An exposed β-sheet poses an awkward chemical problem for a binder. On this face of archaeal elongation factor 1-beta, greasy side chains lie among acidic and basic ones, so a partner must cover the hydrocarbon without leaving charges stranded away from water. The binder here is a nanobody of 114 residues.

Target: MATVGVIIQVVPGSPDADFDKISEECSKLIKAFAETERVDVKLEPMAFGLKAIKLLFLMEEEKGDLEPLEEQLKKVEGVQNAETIDVRRTIG

Starting nanobody: QVQLQESGGGLVQAGGSLRLSCAASGSVSSIYLMGWYRQAPGKQREFVAISLGSILDYAGSVKGRFTISRDNAKNTVYLQMNSLEPEDTAVYYCNVLTSGGDYWGQGTQVTVSA

All structures and outcomes are computed rather than measured, with each effect on binding inferred from a model's assessment of the interface. Numbering runs sequentially along each chain and follows no antibody scheme. Every mutation is in the nanobody, and each variant is built on and compared with the incumbent, the best design so far.

## Variant 1: CDR1 and CDR2

The mutations are p.Tyr32His, p.Leu33Ser and p.Leu52Ile. Tyr32 lies against target Ile7 and Lys42 and hydrogen-bonds to Glu44 and Lys54. Leu33 touches the target's Arg88, and Leu52 covers its Gly5, Ile7, Leu56 and Phe57.

The modelled interface deteriorates sharply, leaving no reliable pose. Shrinking or reshaping these side chains together may sacrifice too much packing.

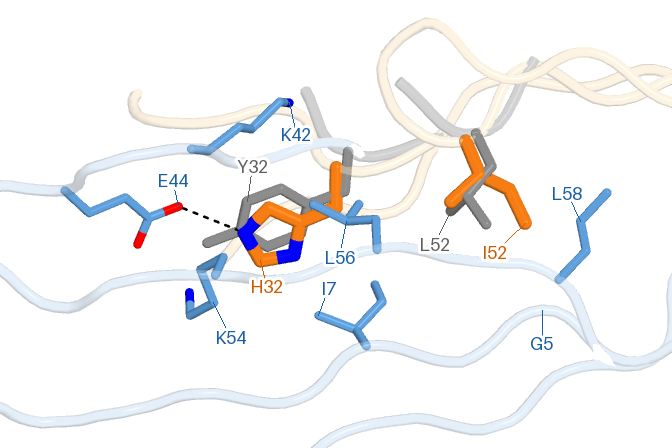
Close-up of p.Leu52Ile and p.Tyr32His with target Gly5, Ile7, Glu44 and Lys54, showing old side chains in gray, new ones in orange and target residues in blue. Each close-up shows one of several predicted models, with close polar atoms joined by dashes; only those that persist from model to model count as bonds in the text.

## Variant 2: moving tyrosines

Here p.Tyr32Ala and p.Leu52Tyr join p.Asp57Tyr, which replaces an aspartate that touches target Leu58 and hydrogen-bonds to Thr90.

The set is predicted to be very harmful, and its placement is uncertain. Alanine cannot reproduce the tyrosine's hydrogen bonds, though either new ring could also contribute.

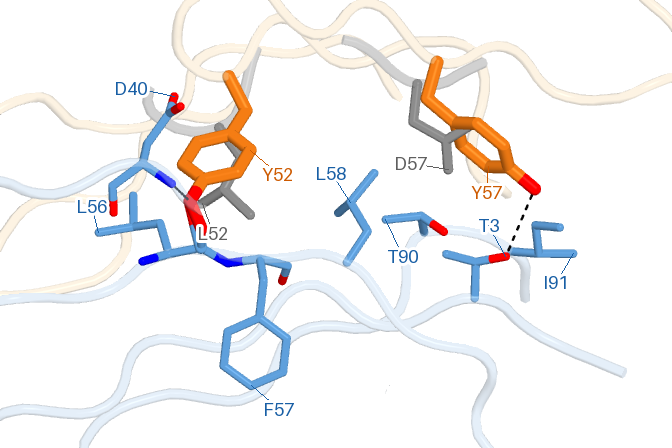
Mutations p.Leu52Tyr and p.Asp57Tyr near target Leu56, Phe57, Leu58 and Thr90.

## Variant 3: CDR2 and CDR3

This variant combines p.Gly53Asn, p.Ser54Ala and p.Leu97Met. Gly53 grazes target Asp40 and Leu56, Ser54 hydrogen-bonds to that aspartate, and Leu97 rests on target Asp86 and Arg88.

The modelled interface deteriorates badly, with no trustworthy pose. Losing the serine hydroxyl or the glycine's flexibility could explain it.

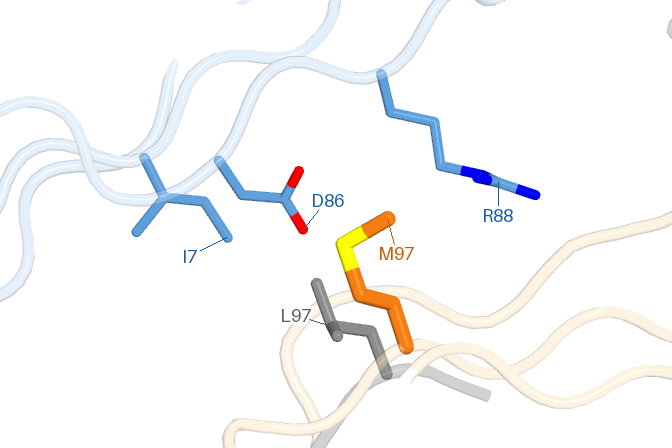
Mutation p.Leu97Met beside target Ile7, Asp86 and Arg88.

## Variant 4: an arginine in CDR3

Now p.Leu97Met comes with p.Ile50Thr and p.Ser99Arg. Ile50 contacts target Thr90, while Ser99 only brushes Glu44.

The combination is predicted to be harmful. Thr50 keeps its contact and Met97 additionally reaches target Ile7. Arg99 forms a salt bridge with the target's Glu44 but sits near its Lys54, so repulsion may offset the attraction.

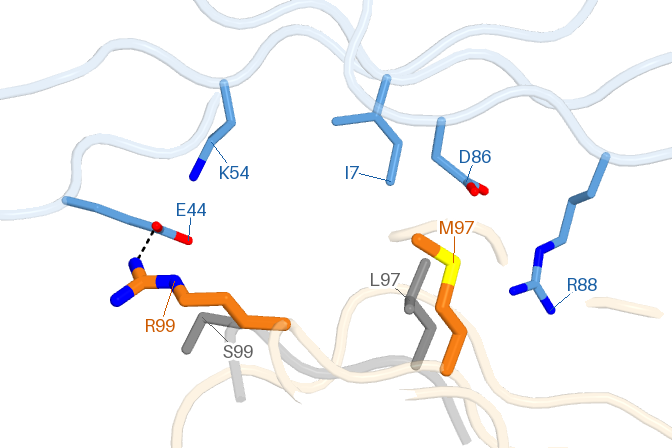
Mutations p.Leu97Met and p.Ser99Arg with target Ile7, Glu44, Lys54 and Arg88.

## Variant 5: three larger side chains

Mutation p.Leu33Phe enlarges a neighbour of target Arg88, while p.Gly53Ser and p.Ser54Glu alter the stretch facing target Asp40.

The modelled interface deteriorates greatly. Phe33 reaches target Gly5 and Ile7, while Leu52 loses contact with that glycine. Ser53 hydrogen-bonds to target Asp40 and Glu54 pairs with Arg38, but these gains apparently cannot replace the hydrogen bonds of Ser54.

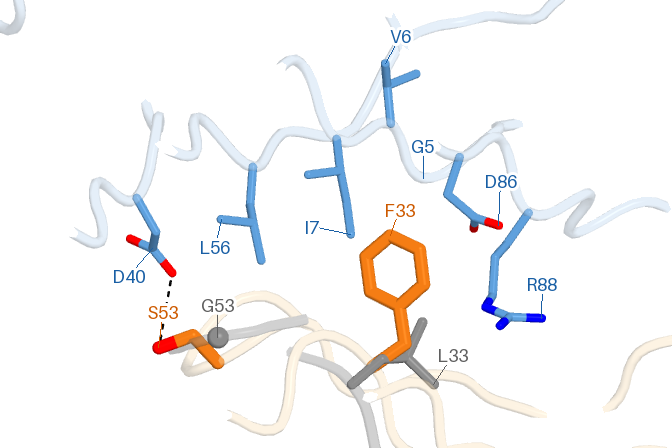
Mutations p.Leu33Phe and p.Gly53Ser with target Gly5, Ile7, Asp40 and Arg88.

## Variant 6: relocating an aspartate

Alongside p.Gly53Asn, p.Ser99Asp puts an acid near target Glu44, and p.Asp102Asn neutralises the salt-bridge partner of target Arg88.

A large deterioration follows, and the model cannot place the nanobody with confidence. Trading an attractive charge pair for a potentially repulsive one is a plausible cause.

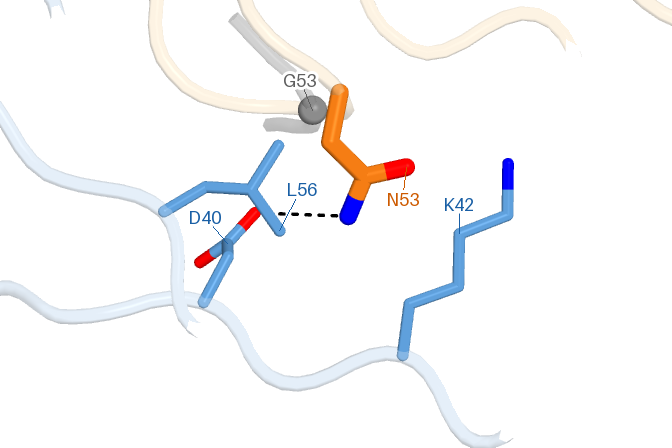
Mutation p.Gly53Asn near target Asp40, Lys42 and Leu56.

## Variant 7: an amide and two rings

The mutations p.Leu52Gln, p.Asp57Phe and p.Ser99Trp replace residues at the target's hydrophobic patch, its Thr90 and its Glu44, respectively.

They are predicted to be severely harmful, and no dependable pose emerges. Polar glutamine probably suits that greasy patch poorly, although the rings remain suspects.

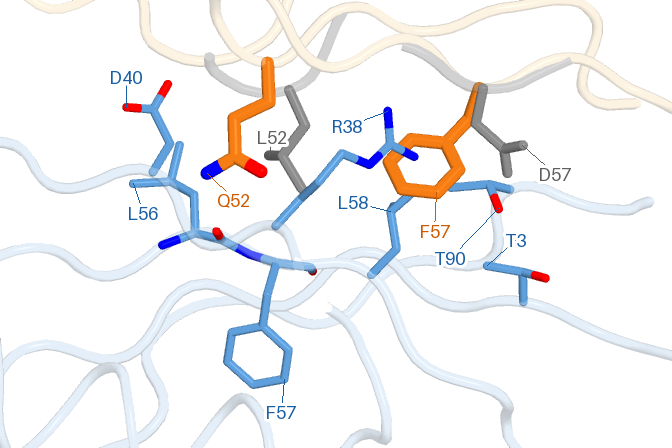
Mutations p.Leu52Gln and p.Asp57Phe, overlaid on the incumbent's pose, near target Leu56, Phe57, Leu58 and Thr90.

## Variant 8: glutamates in CDR2

Here p.Leu52Phe and p.Ser54Glu accompany p.Leu56Glu. The nanobody's Leu56 makes only glancing contact with target Arg38 and Leu58.

The modelled interface deteriorates steeply. Phe52 extends to target Val6 and Leu58, but Glu56 finds no steady partner, and Ile55 loses target Val39. Glu54 sits near target Asp40, likely replacing hydrogen bonds with repulsion.

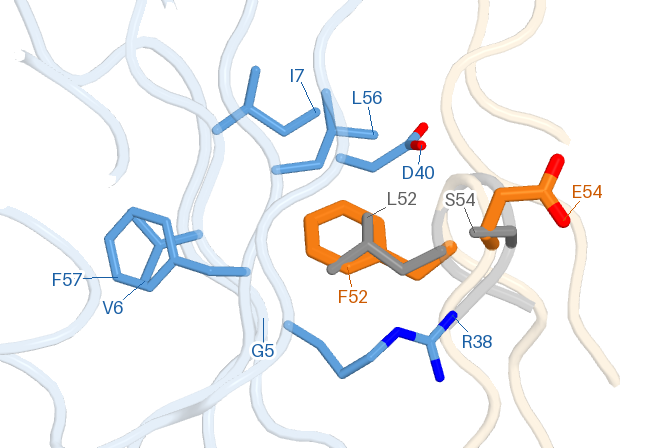
Mutations p.Leu52Phe and p.Ser54Glu with target Val6, Ile7, Arg38 and Asp40.

## Variant 9: a proline in CDR2

This variant carries p.Val28Ile, p.Leu56Pro and p.Asp57Asn. Val28 has no lasting target contact, position 56 is peripheral, and Asp57 meets target Leu58 and Thr90.

The modelled interface improves, and all three mutations pass into the new incumbent. Their own contacts are essentially unchanged, but Ser54 gains hydrogen bonds to target Arg38. Proline may steady the loop, and neutral asparagine may be easier to bury beside a leucine; neither is tested alone.

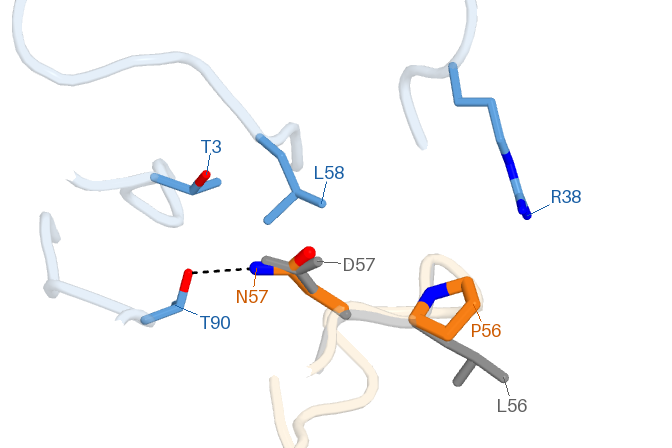
Mutations p.Asp57Asn and p.Leu56Pro near target Arg38, Leu58 and Thr90.

## Variant 10: β-branched residues

The mutations are p.Ile31Val, p.Tyr32Val and p.Asn57Thr. Ile31 skims target Lys42, Tyr32 spans Ile7 and nearby charges, and Asn57 hydrogen-bonds to Thr90.

The prediction is strongly harmful, with no convincing pose. Valine at 32 lacks both the reach and the hydroxyl of tyrosine, which may be decisive.

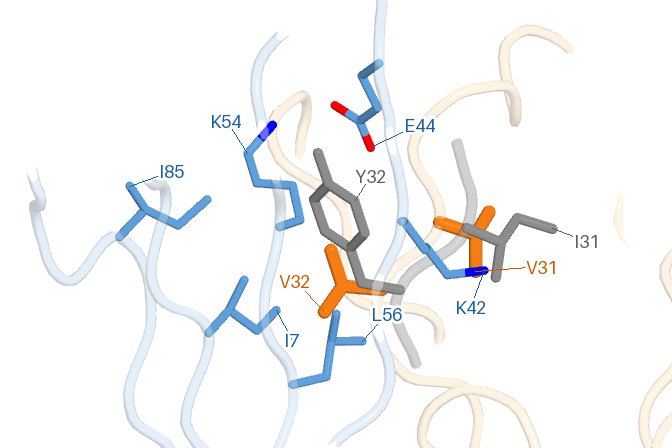
Mutations p.Tyr32Val and p.Ile31Val, superimposed on the incumbent's pose, with target Ile7, Lys42, Glu44 and Lys54.

## Variant 11: added bulk

Next come p.Leu52Trp, p.Ser54Thr and p.Leu97Phe. Leu52 covers the target's hydrophobic patch, Ser54 bonds to its Arg38 and Asp40, and Leu97 lies on its Asp86 and Arg88.

Together they are predicted to be helpful, and this variant becomes the incumbent. Trp52 extends to target Val6 and Arg88 and hydrogen-bonds to the backbone of Val6 and Phe57. Thr54 keeps serine's bonds while packing against target Asp40, and Phe97 retains leucine's partners.

Tyr32 shifts its packing from target Glu44 and Lys54 toward Leu56, and Asn57 loses its hydrogen bond. Tryptophan's broad surface and polar NH plausibly outweigh such losses, though the credit belongs to the set.

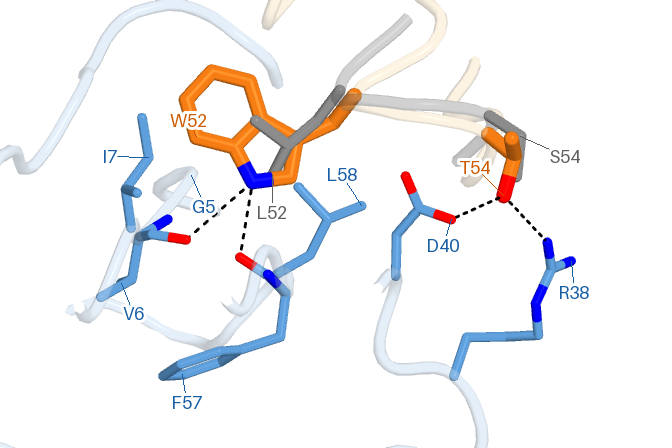
Mutations p.Leu52Trp and p.Ser54Thr with target Val6, Arg38, Asp40 and Phe57.

## Variant 12: opposite charges

This variant introduces p.Tyr32Lys, p.Ile55Tyr and p.Phe97Asp. Tyr32 hydrogen-bonds to target Lys54, Ile55 nestles against Arg38, Val39, Asp40 and Leu58, and Phe97 covers Asp86 and Arg88.

The modelled interface deteriorates drastically and the pose is unresolved. Each new charge could meet a like charge on the target, and each displaces a ring.

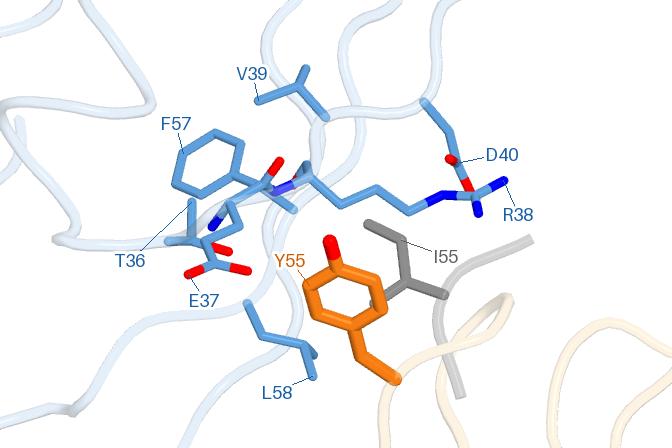
Mutation p.Ile55Tyr near target Arg38, Val39, Asp40 and Leu58.

## Variant 13: positions 32, 53 and 55

Here p.Tyr32Phe removes the hydroxyl facing target Lys54, p.Gly53Trp adds bulk near Asp40, and p.Ile55Asn makes the contact with Val39 and Leu58 polar.

The trio is predicted to be highly harmful, with no credible placement. Crowding at 53 is plausible, so the result cannot establish the hydroxyl's worth.

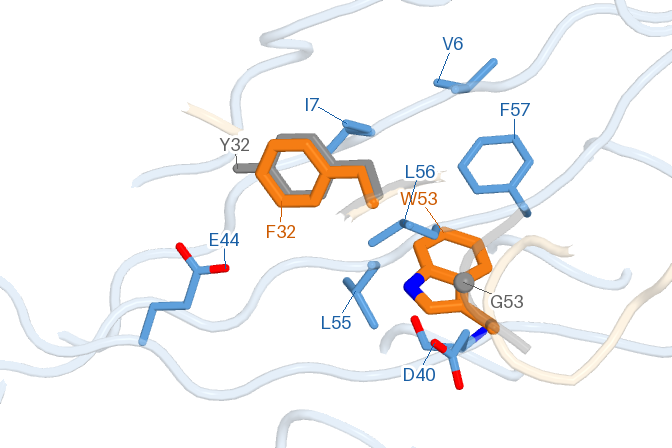
Mutations p.Tyr32Phe and p.Gly53Trp, laid over the incumbent's pose, near target Ile7, Asp40 and Leu56.

## Variant 14: positions 30, 55 and 57

Now p.Ile55Tyr joins p.Ser30Arg and p.Asn57Asp. Ser30 hydrogen-bonds to target Glu44, and Asn57 touches target Leu58.

Again the modelled interface deteriorates heavily and the pose is uncertain. Aspartate at 57 allowed a pose in the starting design, so suspicion falls more on the bulky tyrosine or arginine.

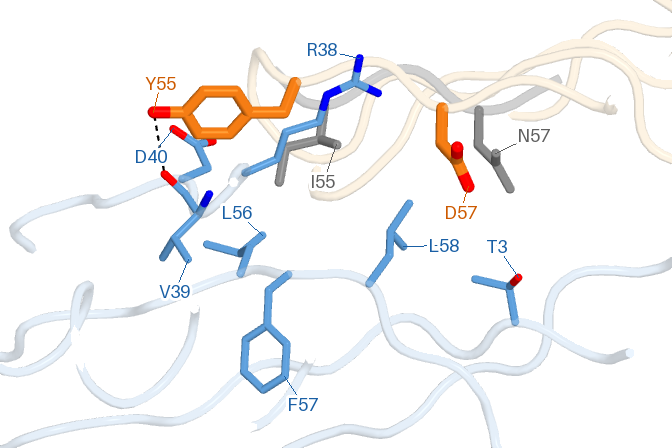
Mutations p.Ile55Tyr and p.Asn57Asp with target Arg38, Val39, Asp40 and Leu58.

## Variant 15: all three CDRs

The mutations are p.Leu33Tyr, p.Ile55Glu and p.Asp102Gln. Leu33 now only grazes target Arg88, Asp102 pairs with it, and Ile55 lies beside target Asp40.

The predicted harm is large, and no firm pose remains. Glutamine forfeits the salt bridge, while glutamate may be repelled by the target's aspartate.

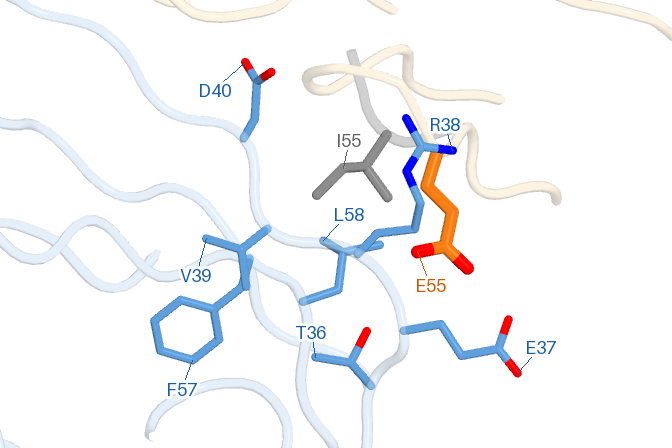
Mutation p.Ile55Glu, placed on the incumbent's pose, near target Arg38, Val39, Asp40 and Leu58.

## Variant 16: two reversions and an acid

Here p.Ile28Val reverts a residue with no steady contact, while p.Leu33Glu and p.Phe97Leu change neighbours of target Arg88.

The modelled interface deteriorates. Glu33 gains a salt bridge to that arginine and Tyr32 regains target Glu44, but Leu97 misses target Asp86. Reduced coverage, or the cost of taking glutamate out of water, may outweigh the new pairing.

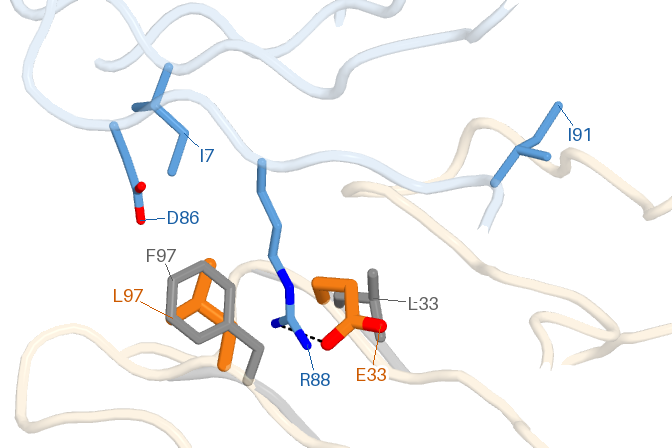
Mutations p.Phe97Leu and p.Leu33Glu beside target Asp86 and Arg88.

## Variant 17: glycine and proline

The mutations p.Gly53Pro and p.Pro56Gly exchange two lightly contacting CDR2 residues, and p.Asn95Gly removes a hydrogen-bond partner of target Arg88.

This is predicted to be very harmful, leaving the docking in doubt. Moving proline could distort the loop, compounding the missing hydrogen bond.

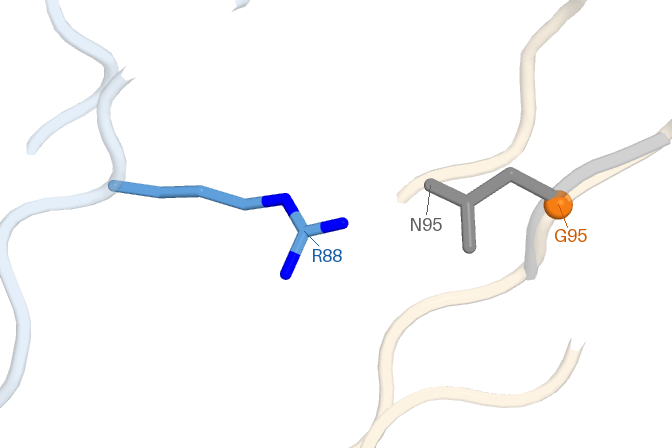
Mutation p.Asn95Gly, mapped onto the incumbent's pose, beside target Arg88.

## Variant 18: positions 32, 50 and 54

This variant combines p.Tyr32Ser, p.Ile50Val and p.Thr54Asn. Tyr32 covers target Ile7 and Leu56, Ile50 no longer has a steady partner, and Thr54 bonds to target Arg38 and Asp40.

The modelled interface deteriorates markedly, without a secure pose. Serine is probably too short to replace tyrosine, and asparagine may not reproduce threonine's bonding geometry.

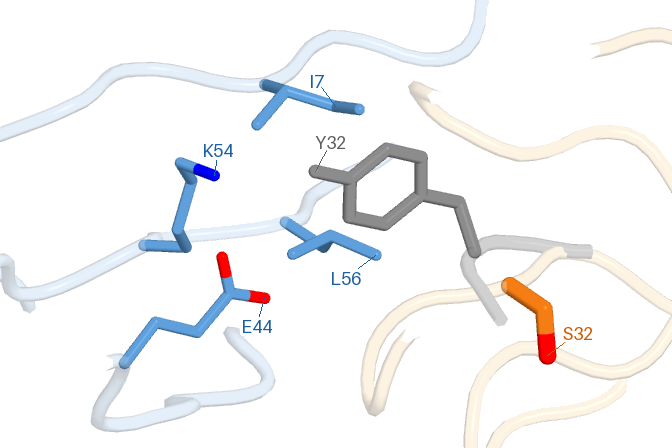
Mutation p.Tyr32Ser, overlaid on the incumbent's pose, with target Ile7, Glu44, Lys54 and Leu56.

## Variant 19: smaller rings and leucines

Here p.Trp52Phe replaces the indole bonded to the target's backbone, p.Pro56Leu restores a peripheral leucine, and p.Phe97Leu removes the ring over target Asp86 and Arg88.

The set is predicted to be severely harmful. Phe52 keeps most of the packing but loses target Arg88 and the backbone hydrogen bonds. The nanobody's Leu56 makes no steady contact, and Leu97 again misses target Asp86. Variant 16 shares p.Phe97Leu and suffers less, which points toward the loss of tryptophan, proline or both.

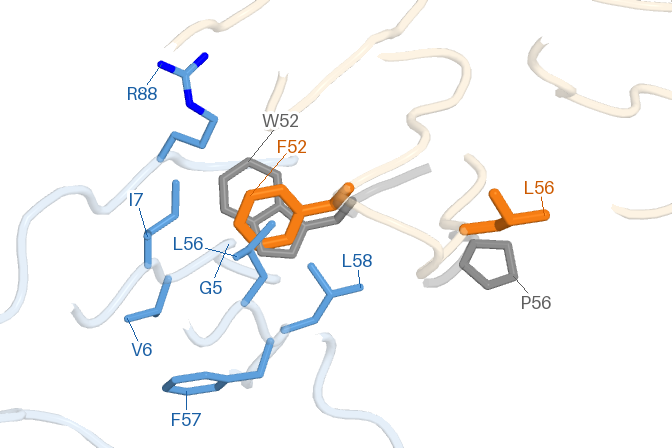
Mutations p.Trp52Phe and p.Pro56Leu with target Gly5, Val6, Phe57 and Arg88.

## What the target wants

The best design is variant 11, carrying p.Val28Ile, p.Leu52Trp, p.Ser54Thr, p.Leu56Pro, p.Asp57Asn and p.Leu97Phe. Its modelled interface is confident and greatly improved over the start.

Final nanobody: QVQLQESGGGLVQAGGSLRLSCAASGSISSIYLMGWYRQAPGKQREFVAISWGTIPNYAGSVKGRFTISRDNAKNTVYLQMNSLEPEDTAVYYCNVFTSGGDYWGQGTQVTVSA

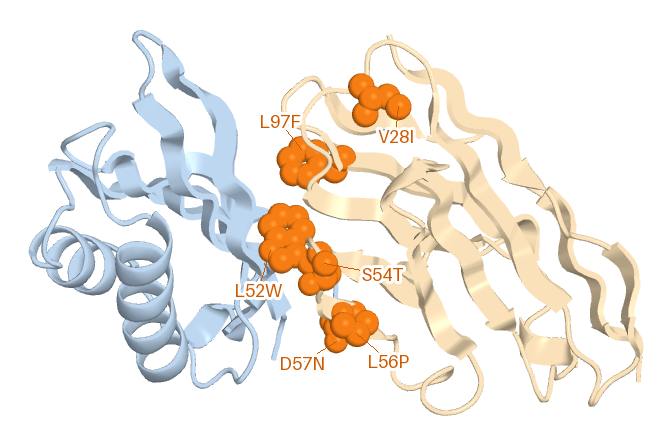
The final complex, with the target in pale blue, the nanobody in pale orange and side chains that differ from the start as orange spheres.

The predictions favor an interface centred on CDR2. Position 52 does best with tryptophan, which covers the target's patch around Gly5, Ile7 and Leu56 while bonding to its backbone. Position 54 suits a small hydroxyl residue facing target Arg38 and Asp40, and position 55 a compact hydrophobe against Val39 and Leu58. Gly53, Pro56 and Asn57 complete the favored loop.

On the flanks, the predictions favor Tyr32 for packing on target Ile7 and bonding to Lys54, with Ser30 meeting Glu44. Target Arg88 is served by the nanobody's Phe97 ring, Asn95 amide and Asp102 charge. Framework Tyr37 and Phe47 hold the target's tail, from Thr90 to Gly92.

Every variant that replaces the nanobody's Tyr32, Gly53, Ile55 or Asp102 fares far worse, although always alongside other mutations. The predictions also discourage acids facing target Asp40, and new salt bridges that cost packing or hydrogen bonds or bring like charges together.